The target was an archaeal HTH iclR-type domain-containing protein.

Target sequence: MSDTKIFRRMPRKLLEKVAALPDMLKEPFVALYCLESSLNRPVKAAEVAKHIGKARAYTHSLLLQLERLGLVKTSKKGKVKLFSINPERGKKE

Starting minibinder: SPNMSPAERAARARRIEKRLKKLTKRAMRYEKAADKEKDPKRKKELEDIVDEKEDIQEDLLDQLNQ

Predicted complex (target, then binder):
Amino acid sequence: MSDTKIFRRMPRKLLEKVAALPDMLKEPFVALYCLESSLNRPVKAAEVAKHIGKARAYTHSLLLQLERLGLVKTSKKGKVKLFSINPERGKKE
Amino acid sequence: SPNMSPAERAARARRIEKRLKKLTKRAMRYEKAADKEKDPKRKKELEDIVDEKEDIQEDLLDQLNQ
């Protein structure tokens, strides 16, 4: 399975962070990771929502909570807000 | 704010979380209405309302960081 195969490749340190998340945040995080890996680009909240079968506004609130925890980052392309996994080694160089 | 007691911080967080929950439910109702709307002008109006609610979601979550 595509999602299962991508999940198996997730770095161990990131898997540990996911395991420590509240259950409601696990699903959108894993979905974002899989979608970003498959598409090789930042992802819209609507795309994550479609992937997990939830409403966009609900999913958007969960992705923002993940950003607050430092696990997800946001960017914009025009008016469109995009989400991506925040790298474990997110320090600038 | 670093000047709040733990109890004051928890109470503020509960108030913001309650507002976020109500806002999200309201946005979901507009989203459902937009999905059913066949008139392109009305559909866009409903979608714009969802976008506005999502901007407020961002503000509320930023307040939780304070």

All structures and changes in binding described here were predicted by computation, not measured.

## Trial 1: Glu31→Asp

Following Glu31→Asp in the binder's first helix, the complex showed impaired predicted binding. Glu31 had rested against target Ala55 and Arg56 and hydrogen-bonded to the backbone of Arg56 and Ala57. The variant could not be placed reliably, perhaps because the shorter aspartate fell short of that backbone. The starting design remained the template, the best design so far and the basis for the next substitution.

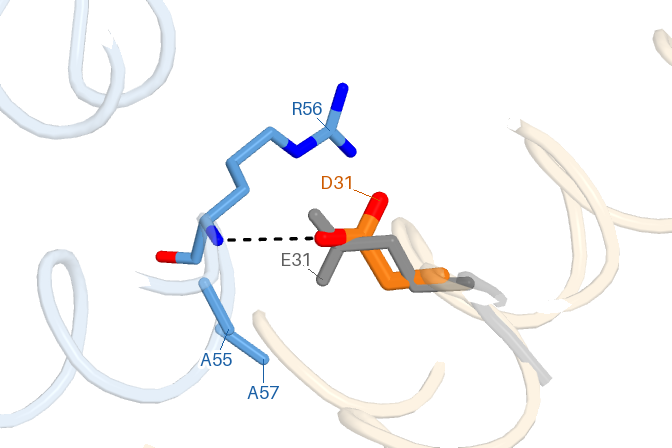
Glu31→Asp beside target Ala55, Arg56 and Ala57, with the old side chain gray, the new one orange and target residues blue. Here and below, any dashes link polar atoms that lie close in one sampled model; only those that persist from model to model count as bonds in the text.

## Trial 2: Glu54→Pro

Here Glu54→Pro, in the second helix, lowered predicted binding and was dropped. Glu54 had formed a salt bridge with target Arg56 and lain against His60, whereas the variant had no dependable bound arrangement. Proline lacks the backbone NH that a helix relies on, so it may have distorted the helix as well as removing those contacts.

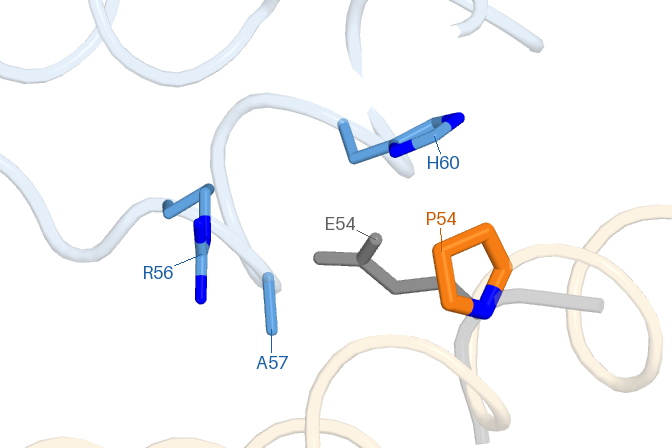
Glu54→Pro with target Arg56, Ala57 and His60.

## Trial 3: Gln57→Met

The Gln57→Met variant was predicted to bind less tightly than the template and was not kept. From the second helix, Gln57 had hydrogen-bonded to target His60 and the backbone of Ala57. Methionine has no side-chain amide to make those bonds, a likely cause of the loss, although the variant's placement was uncertain.

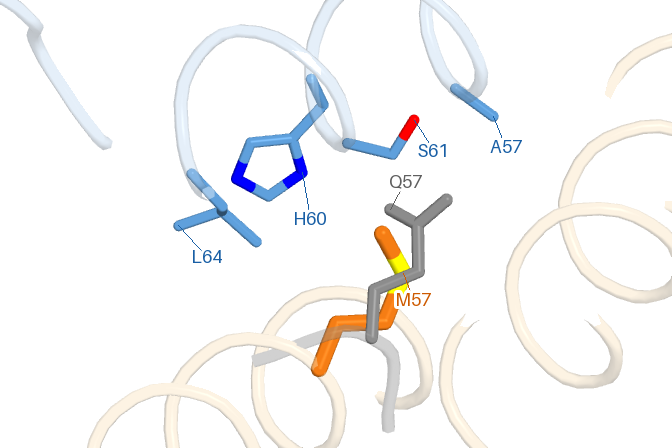
Gln57→Met with target Ala57, His60, Ser61 and Leu64.

## Trial 4: Asp51→Gly

Following Asp51→Gly in the second helix, modelled binding was essentially unchanged, and the template stayed. Aspartate's salt bridge with target Arg56 gave way to a glancing contact. The bridge apparently added little, possibly because binder Glu54 also paired with that arginine.

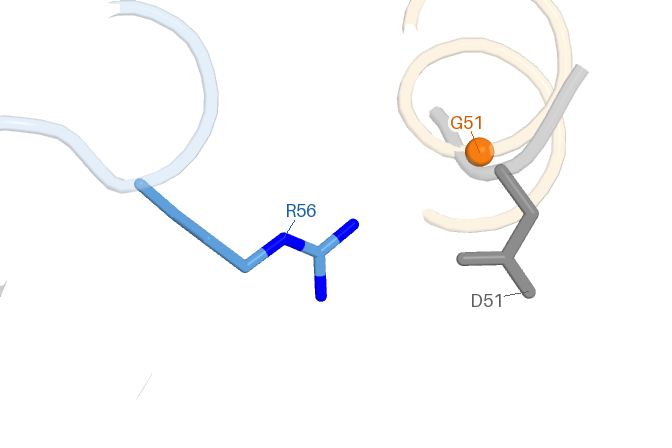
Asp51→Gly beside target Arg56.

## Trial 5: Gln57→Lys

Gln57→Lys lowered predicted binding sharply and was discarded. No trustworthy complex emerged to show what replaced glutamine's hydrogen bonds to target Ala57 and His60. Lysine's side chain can donate hydrogen bonds but cannot accept them, and its charge may have been costly to bury there.

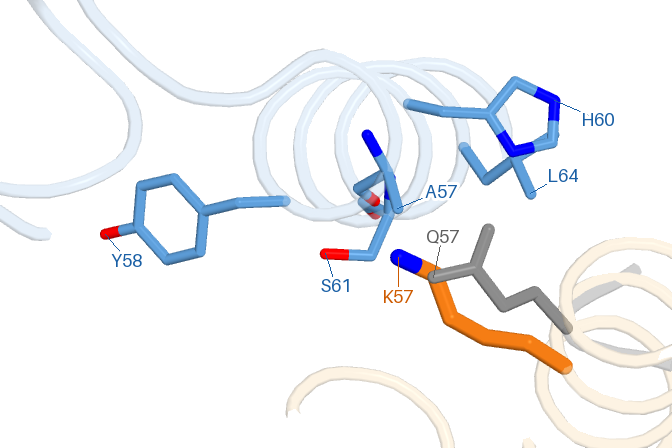
Gln57→Lys, laid onto the template's pose, with target Ala57, Tyr58, His60, Ser61 and Leu64.

## Trial 6: Thr24→Val

The Thr24→Val variant was computed to bind less tightly than the template, so threonine stayed. This first-helix residue had sat against target Tyr58, and the variant's position on the target was unresolved. Valine has nearly the same shape, with a methyl replacing the hydroxyl, which suggested that threonine's small polar group mattered.

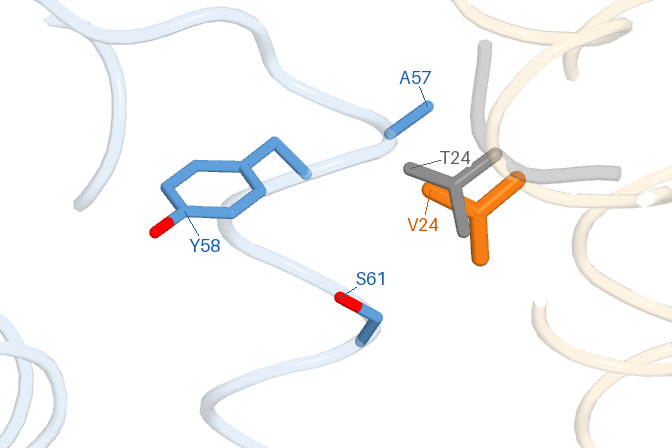
Thr24→Val with target Ala57, Tyr58 and Ser61.

## Trial 7: Leu61→Ile

Following Leu61→Ile in the second helix, the complex showed greatly improved predicted binding. Both side chains nestled against target Leu64 and Gln65, so the contacts did not explain the gain. Isoleucine branches closer to the backbone and may have fitted that surface differently. This variant became the template.

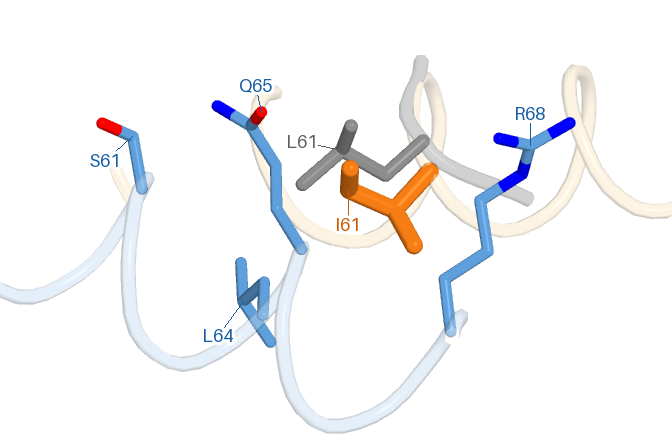
Leu61→Ile with target Ser61, Leu64, Gln65 and Arg68.

## Trial 8: Leu46→Tyr

Here Leu46→Tyr kept predicted binding about level and was not adopted. Neither residue at this second-helix position made lasting contact with the target, so the added ring and hydroxyl presumably had nothing to engage.

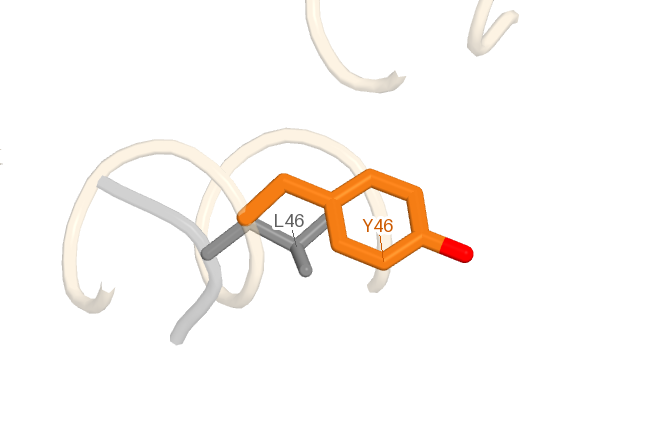
Leu46→Tyr, with no target residue near enough to draw.

## Trial 9: Glu54→Met

The Glu54→Met variant was predicted to bind more tightly than the template. Glutamate's salt bridge to target Arg56 disappeared, but methionine lay across Arg56, Ala57 and His60, and binder Val50 also settled against Arg56. Binder Met28 lost its contact with target Ala55, and binder Glu31 its hydrogen bond to the target's Ala57 backbone. Broader packing by a flexible, nonpolar chain apparently outweighed these losses. Met54 joined Ile61 in the template.

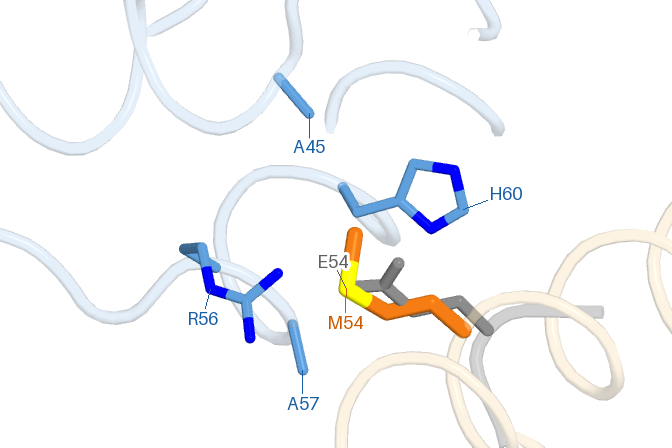
Glu54→Met with target Ala45, Arg56, Ala57 and His60.

## Trial 10: Val50→Ile

After Val50→Ile in the second helix, computed binding was much the same. Valine had leaned on target Arg56, while isoleucine only brushed Arg56 and Ala57. The extra carbon seemed to add no useful packing, and Val50 was retained.

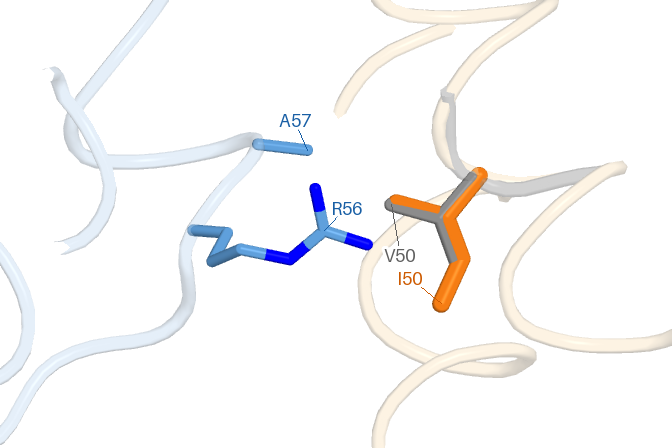
Val50→Ile beside target Arg56 and Ala57.

## Trial 11: Ala27→Phe

Ala27→Phe lowered predicted binding severely and was dropped. The first-helix alanine had only grazed target Ala57, and the variant gave no reliable complex. A light contact need not mean spare room: the phenyl ring probably crowded either the target or the binder's own helices.

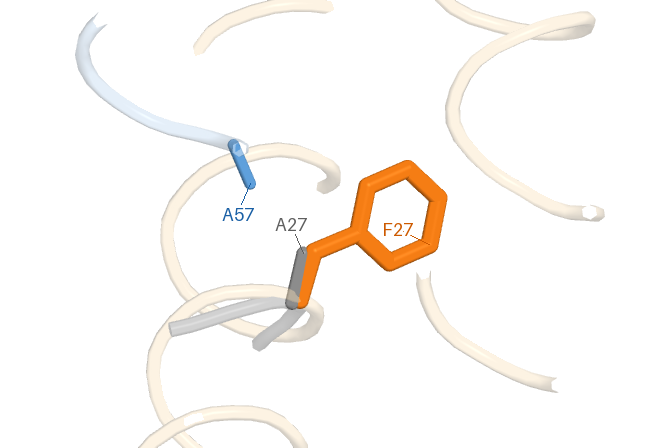
Ala27→Phe beside target Ala57.

## Trial 12: Gln57→Met on the updated template

With Met54 and Ile61 present, the Gln57→Met variant was again predicted to bind less tightly than the template. Methionine rested on target His60 and Ser61 in place of glutamine's hydrogen bonds to Ala57 and His60. Elsewhere, binder Glu17 gained a salt bridge to target Arg68, and binder Glu31 and Met54 gained hydrogen bonds, while binder Val50 lost its packing on target Arg56 and binder Asn65 its bond to Arg68. The new contacts apparently could not make up for the amide, and Gln57 stayed.

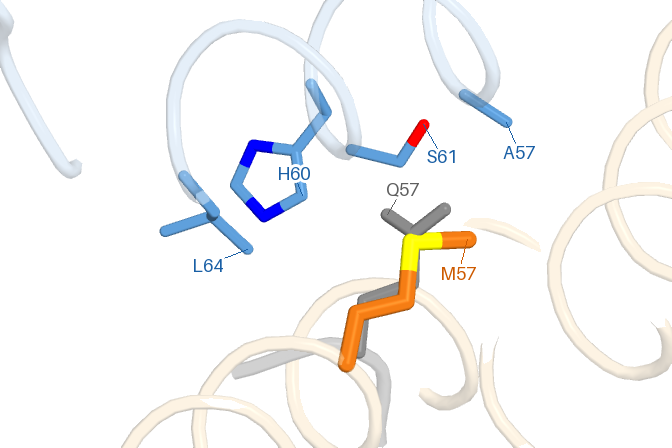
Gln57→Met on the updated template, with target Ala57, His60, Ser61 and Leu64.

## Trial 13: Leu64→Met

Following Leu64→Met near the binder's C-terminus, the complex showed roughly unchanged predicted binding. Both residues lay against target Arg68 and hydrogen-bonded to it through their own backbone. Either nonpolar side chain seemed adequate, and the template kept leucine.

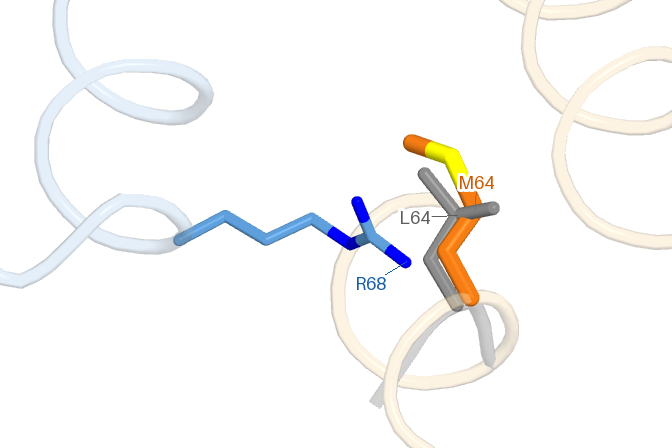
Leu64→Met beside target Arg68.

## Trial 14: Met54→Ser

Here Met54→Ser greatly lowered modelled binding and was not kept. Where methionine had covered target Arg56, Ala57 and His60, serine scarcely reached His60, and binder Val50 lost its hold on Arg56. Binder Met28 and Glu31 regained their earlier contacts with target Ala55 and Ala57, respectively, but the small polar residue probably left too much surface uncovered.

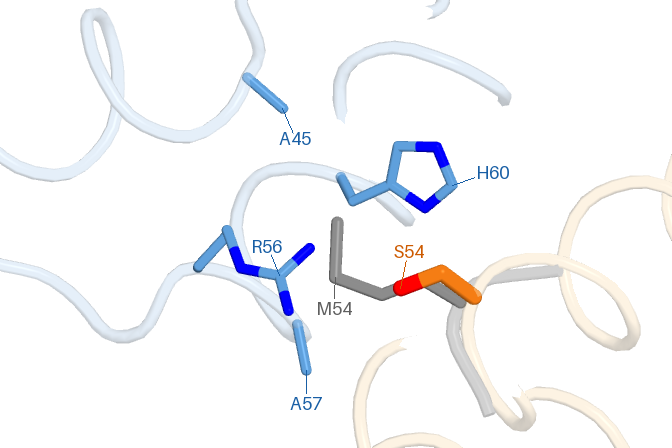
Met54→Ser with target Ala45, Arg56, Ala57 and His60.

## Trial 15: Met54→Ala

The Met54→Ala variant was expected to bind less tightly than the template, so Met54 remained. Like serine, alanine only skimmed target His60, with the same shifts at binder Met28, Glu31 and Val50. Both results pointed to a need for reach. The contacts did not explain alanine's milder loss, which may have reflected its stronger preference for helices.

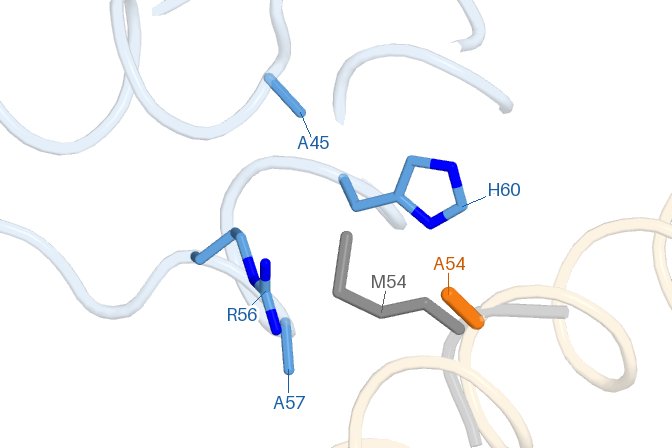
Met54→Ala with target Ala45, Arg56, Ala57 and His60.

## Trial 16: Thr24→Asn

Following Thr24→Asn, the complex showed heavily impaired predicted binding. In this template, threonine had lightly touched target Ala57, Tyr58 and Ser61. Asparagine formed a hydrogen bond to Ser61, while binder Val50 stopped packing against target Arg56. Together with the valine result, this suggested that the site needed both threonine's compact shape and its hydroxyl. Thr24 was retained.

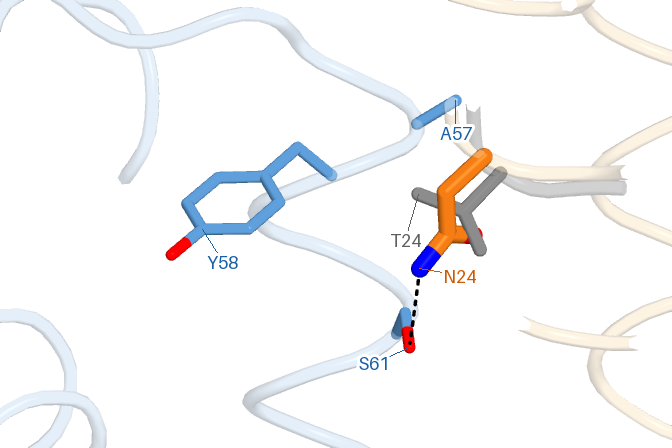
Thr24→Asn with target Ala57, Tyr58 and Ser61.

## Trial 17: Ile61→Tyr

Ile61→Tyr kept computed binding about steady and was not carried forward. Isoleucine had contacted target Leu64 in this template, whereas tyrosine spread over Leu64, Gln65 and Arg68 and hydrogen-bonded to the Ser61 backbone. The site had room for a ring, but why the added contacts brought no gain was unclear.

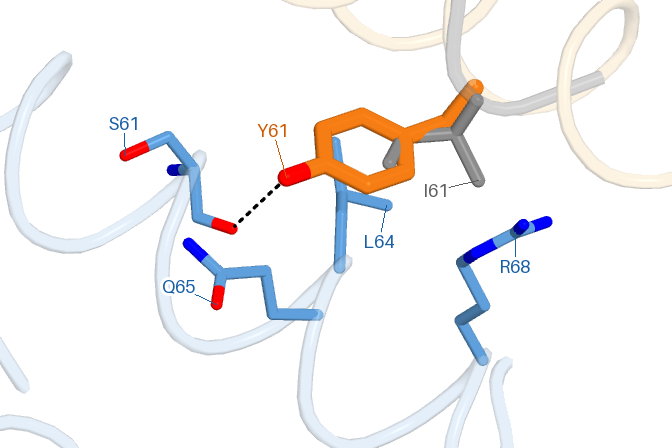
Ile61→Tyr with target Ser61, Leu64, Gln65 and Arg68.

## Trial 18: Glu47→Asp

The Glu47→Asp variant was predicted to bind about as tightly as the template, which stayed in place. A faint contact from the second helix to target Arg56 became a salt bridge, and binder Met28 again met target Ala55. With binder Asp51 already paired to that arginine, another acidic partner may have offered little.

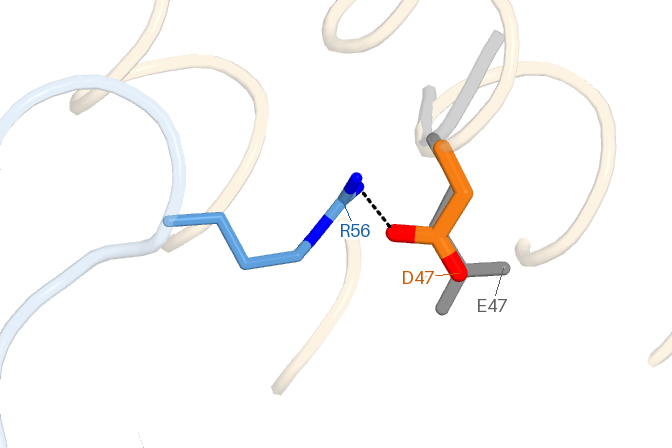
Glu47→Asp beside target Arg56.

## Trial 19: Asp51→Asn

Following Asp51→Asn, predicted binding hardly changed, and aspartate was kept. The salt bridge to target Arg56 became a hydrogen bond, while binder Val50 lost its packing on Arg56 and binder Asn65 its bond to target Arg68. As with glycine, the charge at position 51 appeared dispensable.

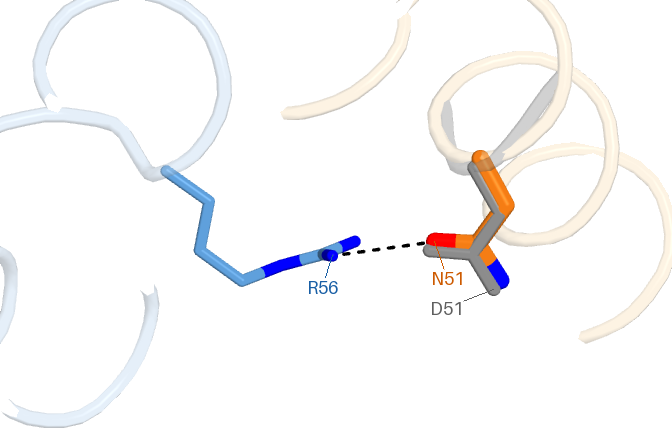
Asp51→Asn beside target Arg56.

## Final design

The best design was the template from trial 9, carrying Leu61→Ile and Glu54→Met. Its predicted binding was far better than that of the starting design, and its interface was modelled with confidence.

Final sequence: SPNMSPAERAARARRIEKRLKKLTKRAMRYEKAADKEKDPKRKKELEDIVDEKMDIQEDLIDQLNQ

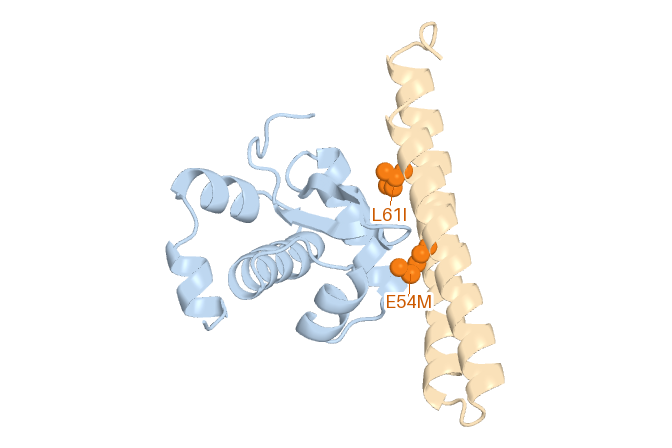
The whole final complex, with the target pale blue, the binder pale orange and the substituted Met54 and Ile61 side chains as orange spheres.

## What the predictions favored

The predictions favored a long, flexible, nonpolar side chain at binder position 54, covering target Arg56, Ala57 and His60. At binder position 61, facing target Leu64, isoleucine did much better than leucine, and tyrosine did about as well as isoleucine. Two polar binder residues were worth preserving: Glu31, reaching the backbone of target Arg56, and Gln57, bonding to target His60 and the Ala57 backbone. Binder Glu58, against target His60, Leu64 and Lys81, and binder Asn65, at target Arg68, also lined the interface but were never varied.

The substitutions tried at binder positions 46, 47, 50, 51 and 64 made little difference, even when they added or removed a salt bridge to target Arg56. The predictions argued against shortening binder Glu31, replacing Gln57 with methionine or lysine, exchanging Thr24 for valine or asparagine, putting a bulky ring at position 27, and placing proline or a small residue at position 54.